Substitutions in a nanobody designed against an archaeal Rieske domain-containing protein

Target sequence: MSQERATGPQEIKVAEPNEIMDGGSKIIQVQGRNIALFRVKDQYFAISNNCLHRGGPLGEGEVRNYEVTCPWHGWKYNLLDGSFSLIPTLKVKTYPVKVEPEGIFIEA

Starting nanobody: EVQLVESGGGLVQAGGSLRLFCAASGFTLNYPIMAWLRQAPGKRREWVALIFEDGRLYYADSVKDRFTISRDNAKNTVSLQMNSLKPEDTAIYFCARLSDWARILWGQGTQVTVSS

The target site is mostly loops. It has a polar side around H53, R54 and H73, and a hydrophobic side formed by the strand residue W75 with F84, L86, I87 and L90. Nanobody numbering is sequential along the chain. All structures and outcomes here are computed, with no laboratory measurement behind them. Each variant is compared with the baseline, the best design so far, and every substitution is in the nanobody.

F52Y/E53L/L98F changes CDR2 and CDR3. In the starting design, F52 grazes target L52, H53, W75 and L90, E53 forms a salt bridge with target R54, and L98 rests on target W75. Versus the baseline, the variant is predicted to bind much worse. It has no reliable placement on the target. Losing the charge pair is one plausible cause, but the substitutions cannot be separated.

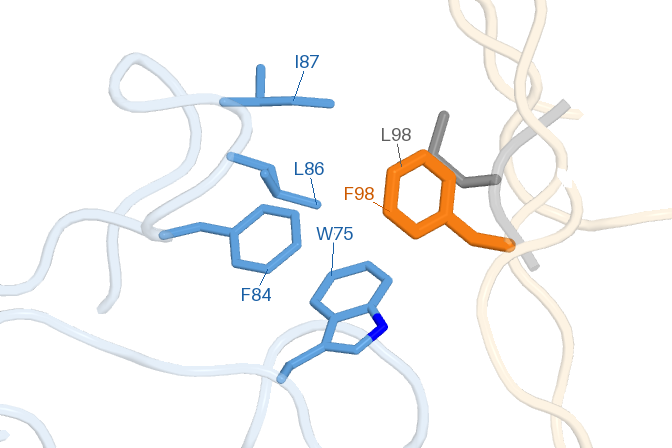
L98F near target W75, F84, L86 and I87, with the old side chain gray, the new one orange and target residues blue. Only one of the repeated predictions is pictured each time, with dashes for its possible hydrogen bonds; only those that persist from model to model count as bonds in the text.

I33L reshapes a CDR1 side chain that lies against target W75. It probably makes no difference to predicted binding. Leucine keeps that contact, as suits a similarly hydrophobic isomer, although nanobody L98 loses its own hold on W75. The baseline stays.

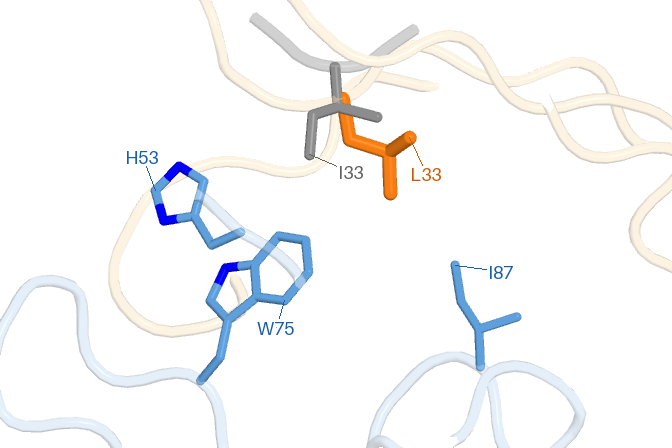
I33L with target H53, W75 and I87.

In Y31F/D100W/I104L, the original Y31 in CDR1 has no consistent partner, while CDR3 residues D100 and I104 touch target H73 and L86, respectively. Benchmarked against the baseline, this variant ranks about equally for predicted binding and is not kept. W100 spans target H53 and H73 and makes a backbone hydrogen bond to W75, while F31 and L104 have no lasting contacts. Gains and losses may cancel.

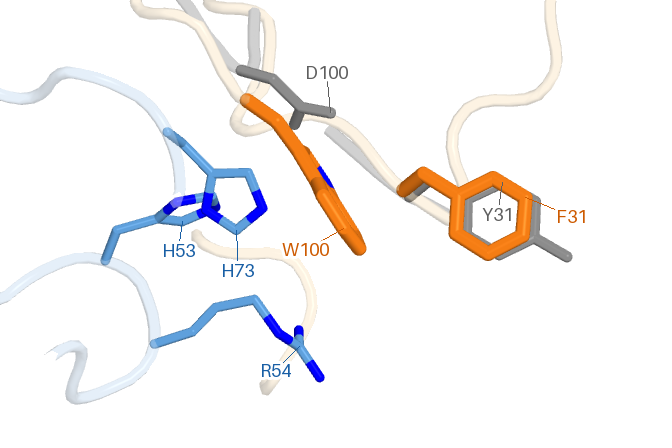
D100W and Y31F with target H53, R54 and H73.

L29P/I33L/L98V alters L29, a CDR1 residue without a regular target contact, and both I33 and L98, which lie on target W75. Versus the baseline, it is predicted to bind much better, and it becomes the new baseline. P29 remains uninvolved, L33 brushes target I87 and L90, and V98 meets L86. Nanobody P32 now reaches target H53, and F52 settles against target L52 and L90. A stiffer CDR1 or a smaller residue at 98 may let the loops seat more closely, though neither is tested alone.

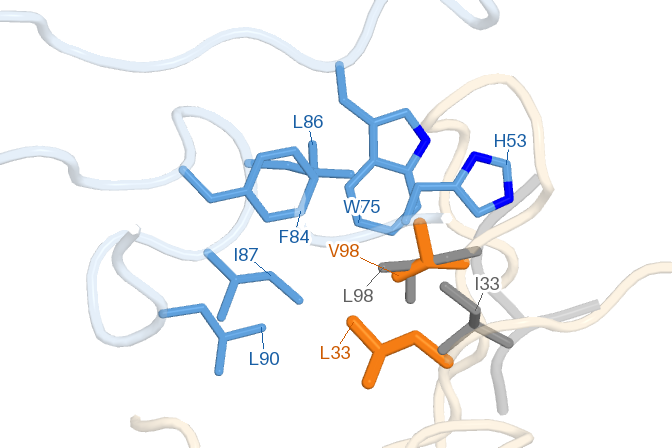
L98V and I33L with target H53, W75, F84, L86, I87 and L90.

Y58N/D100P/A102N replaces Y58 in CDR2, which covers target T89 and L90, and A102 in CDR3, which touches W75. It also removes D100, which here hydrogen-bonds to target H53, pairs with R54 and makes a backbone hydrogen bond to W75. The combination probably impairs predicted binding severely. N58 disengages and P100 only skims target H73, while N102 meets K76 and L86 and hydrogen-bonds to S85. Proline has neither a charge nor a backbone NH, which may explain part of the loss.

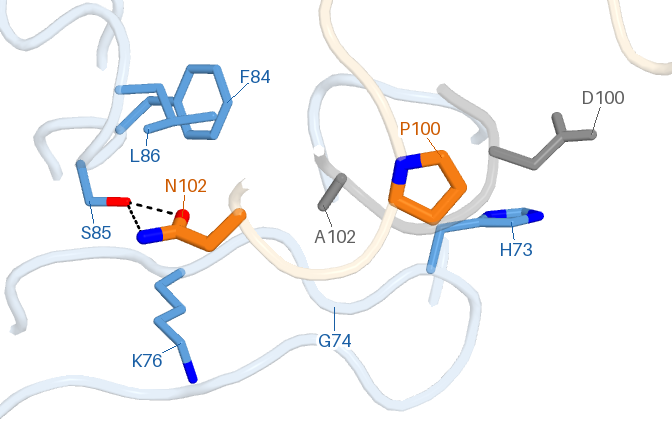
A102N and D100P, with the old binder laid onto the new pose, near target H73, G74, K76, F84, S85 and L86.

R56Y/V98I/D100N changes R56 in CDR2, which hydrogen-bonds to the backbone of target L52, V98 beside target L86, and D100 with its links to H53, R54 and W75. Benchmarked against the baseline, the variant ranks far lower for predicted binding. No dependable complex emerges. Removing two charged groups that serve the polar side could be responsible, as could extra bulk at 98.

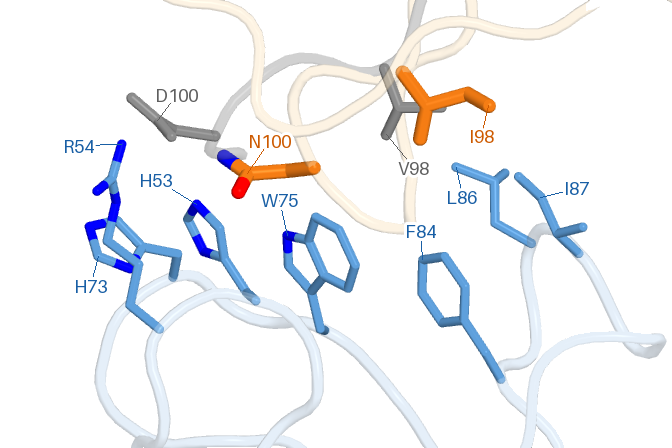
D100N and V98I, laid onto the earlier design's pose, with target H53, R54, H73, W75, F84, L86 and I87.

I104L moves the branch point of a CDR3 side chain that touches target L86. Versus the baseline, it is predicted to bind better and is carried forward. Leucine retains L86, while nanobody P32 and L33 gain target W75, and L33 also settles onto L90. The new shape may help CDR1 seat. The benefit could depend on context, since the earlier variant containing I104L only tied.

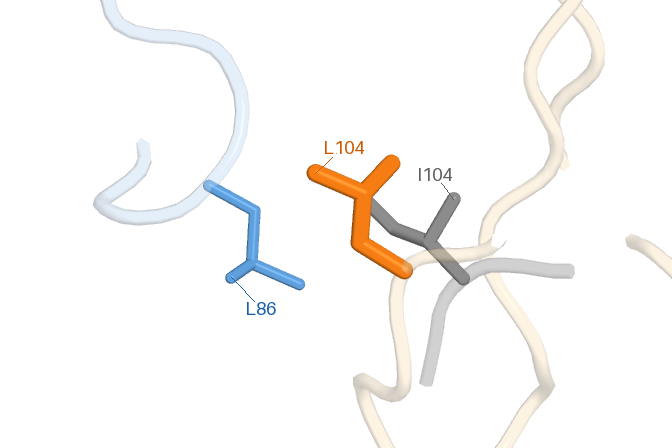
I104L beside target L86.

L33S/L50G/S99F alters L33, which contacts target W75 and L90, L50 in CDR2, which contacts I87 and L90, and S99 in CDR3, which just reaches W75. Together they probably weaken predicted binding greatly, and the nanobody's position becomes uncertain. Serine and glycine strip away surface that covered the hydrophobic side, and phenylalanine at 99 may add a problem of its own.

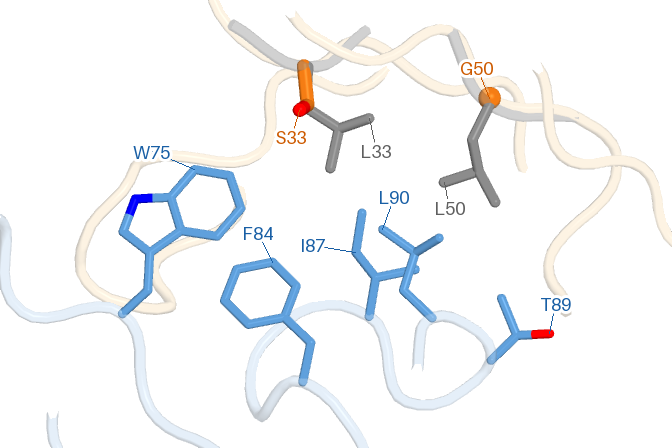
L33S and L50G, laid onto the earlier design's pose, with target W75, F84, I87, T89 and L90.

L50V shortens the side chain lying against target I87 and L90. Benchmarked against the baseline, the variant ranks about level for predicted binding and is not adopted. Valine keeps only L90. Nanobody Y58 gains a hydrogen bond to target T89, while F52 loses W75. Position 50 apparently tolerates a smaller nonpolar residue.

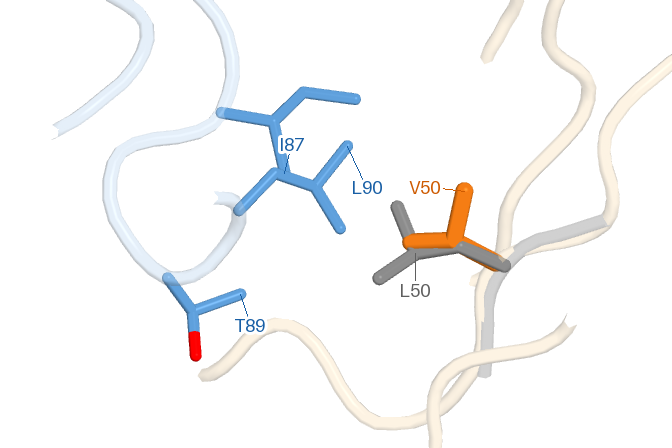
L50V with target I87, T89 and L90.

E53Y/R56I/L104I changes the nanobody's partners for target R54, the L52 backbone and L86, respectively. Versus the baseline, it is predicted to bind much worse, with no trustworthy binding geometry. Tyrosine cannot form the salt bridge, and isoleucine's side chain cannot hydrogen-bond. Both losses likely add to the cost of reversing I104L.

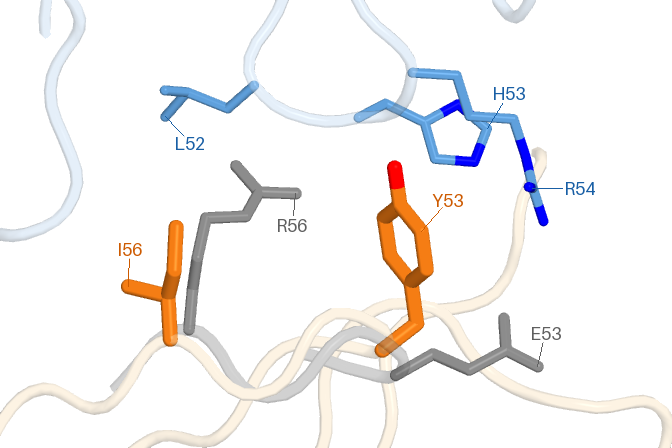
E53Y and R56I with target L52, H53 and R54.

L50P/E53D/L57I lies wholly in CDR2, where L50 touches target I87 and L90, E53 pairs with R54, and L57 has no persistent partner. It probably improves predicted binding and becomes the baseline. P50 keeps L90, D53 preserves the salt bridge, and I57 stays out of the interface. Nanobody L33 gains target F84 and I87, perhaps using room freed by the compact proline, although no substitution can be credited individually.

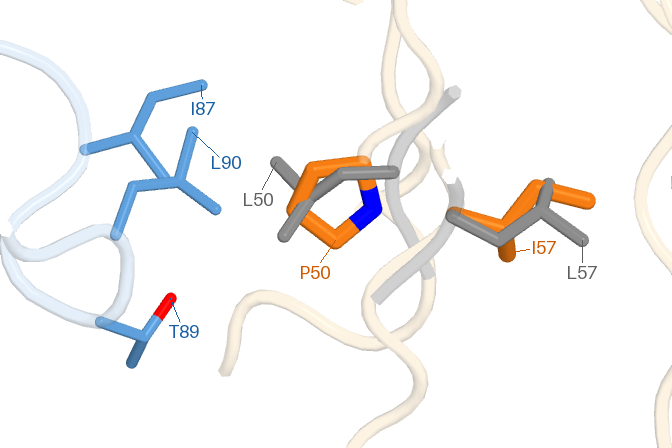
L50P and L57I with target I87, T89 and L90.

P50W/Y58F/A102M changes P50 and Y58, both against target L90, and A102, against W75. Benchmarked against the baseline, the variant ranks far lower for predicted binding. W50 touches target T89 and L90, and M102 spreads across G74, W75, K76, F84 and L86. However, F58 disengages, and nanobody L33 loses F84, I87 and L90. The larger side chains may prop the interface open.

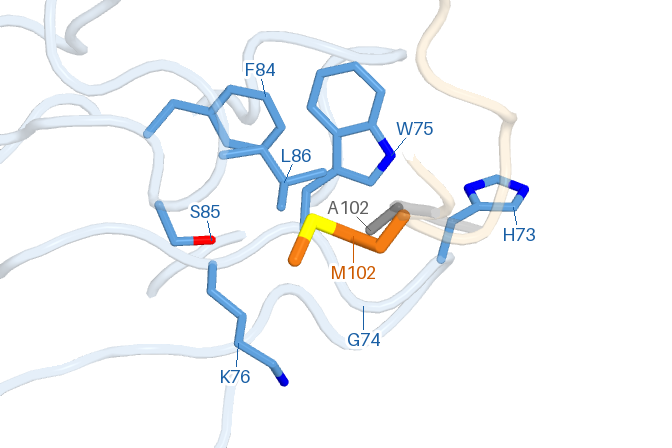
A102M with target H73, G74, W75, K76, F84, S85 and L86.

A102V enlarges the small side chain facing target W75. Versus the baseline, it is predicted to bind worse. Valine keeps W75 and adds F84 and L86, but nanobody L33 loses F84. Even modest bulk here seems to disturb neighboring packing, so extra contacts need not mean a better fit.

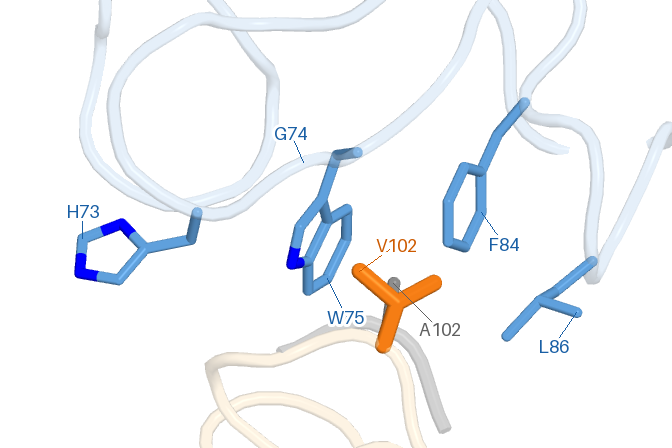
A102V with target H73, G74, W75, F84 and L86.

L33F/P50E/Y58Q replaces L33, which now spans target W75, F84, I87 and L90, along with P50 and Y58 beside L90. It probably causes a large loss in predicted binding. F33 retains only I87 and L90, E50 hydrogen-bonds to T89, and Q58 hardly reaches T89 and L90. Nanobody V98 also loses target L86. A hydrogen bond seems poor compensation for disrupted hydrophobic packing.

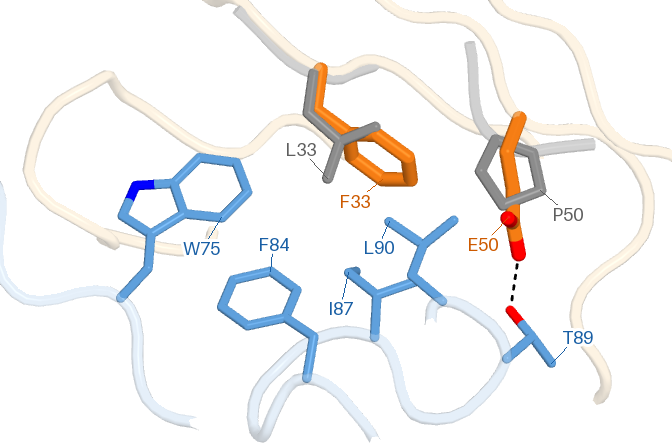
L33F and P50E with target W75, F84, I87, T89 and L90.

D100N/A102S/L104F alters CDR3, where D100 bonds to target H53 and W75, A102 touches W75, and L104 touches L86. Benchmarked against the baseline, the variant ranks lower for predicted binding. All three replacements keep those partners, so the contacts do not explain the decline.

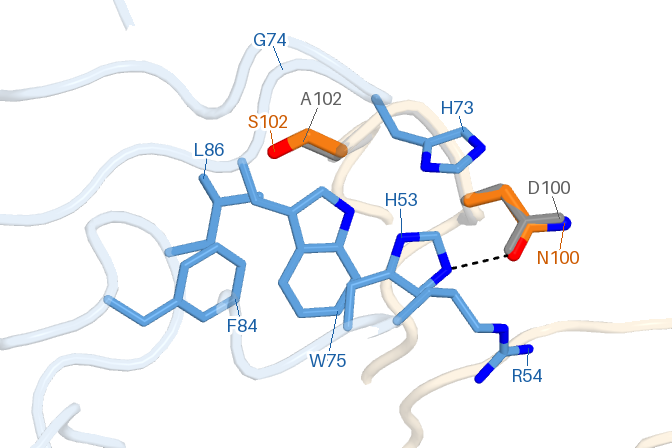
D100N and A102S with target H53, R54, H73, G74, W75, F84 and L86.

S99Y places an aromatic ring where serine only grazes target W75. Versus the baseline, it is predicted to bind much worse. Tyrosine's contact is just as marginal, leaving the loss unexplained. A large ring may distort CDR3, which would also fit the earlier variant containing S99F.

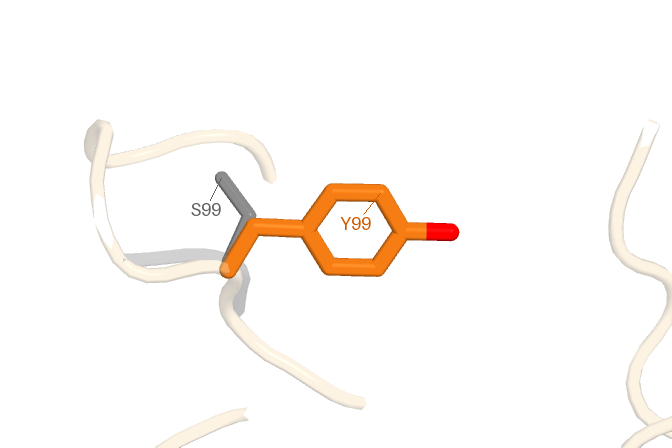
S99Y, with no target residue close enough to be drawn.

The best design carries L29P/I33L/L50P/E53D/L57I/L98V/I104L. It has a confidently modelled interface and is predicted to bind far better than the start.

Final nanobody: EVQLVESGGGLVQAGGSLRLFCAASGFTPNYPLMAWLRQAPGKRREWVAPIFDDGRIYYADSVKDRFTISRDNAKNTVSLQMNSLKPEDTAIYFCARVSDWARLLWGQGTQVTVSS

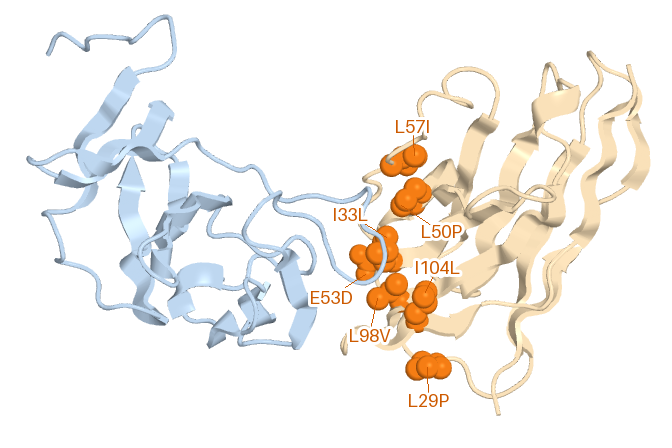
The final complex, with the target pale blue, the nanobody pale orange and side chains that differ from the start as orange spheres.

The predictions favor closely fitted nonpolar side chains over target W75, F84, L86, I87 and L90. Nanobody L33 and V98 cover much of this surface, supported by P32, W47, F52 and Y58, with a compact residue at 50, alanine at 102 and leucine at 104. On the polar side, they favor an acid at nanobody 53 for target R54, R56 for the target L52 backbone, D100 for target H53 and W75, and W101 against target H73.

The clearest changes to avoid, each tested alone, are tyrosine at 99 and valine at 102. Evidence from combined substitutions also argues against removing the charges at 53 and 56, making 33, 50 or 58 small or polar enough to lose their packing, and putting aromatic bulk at 33 or 50.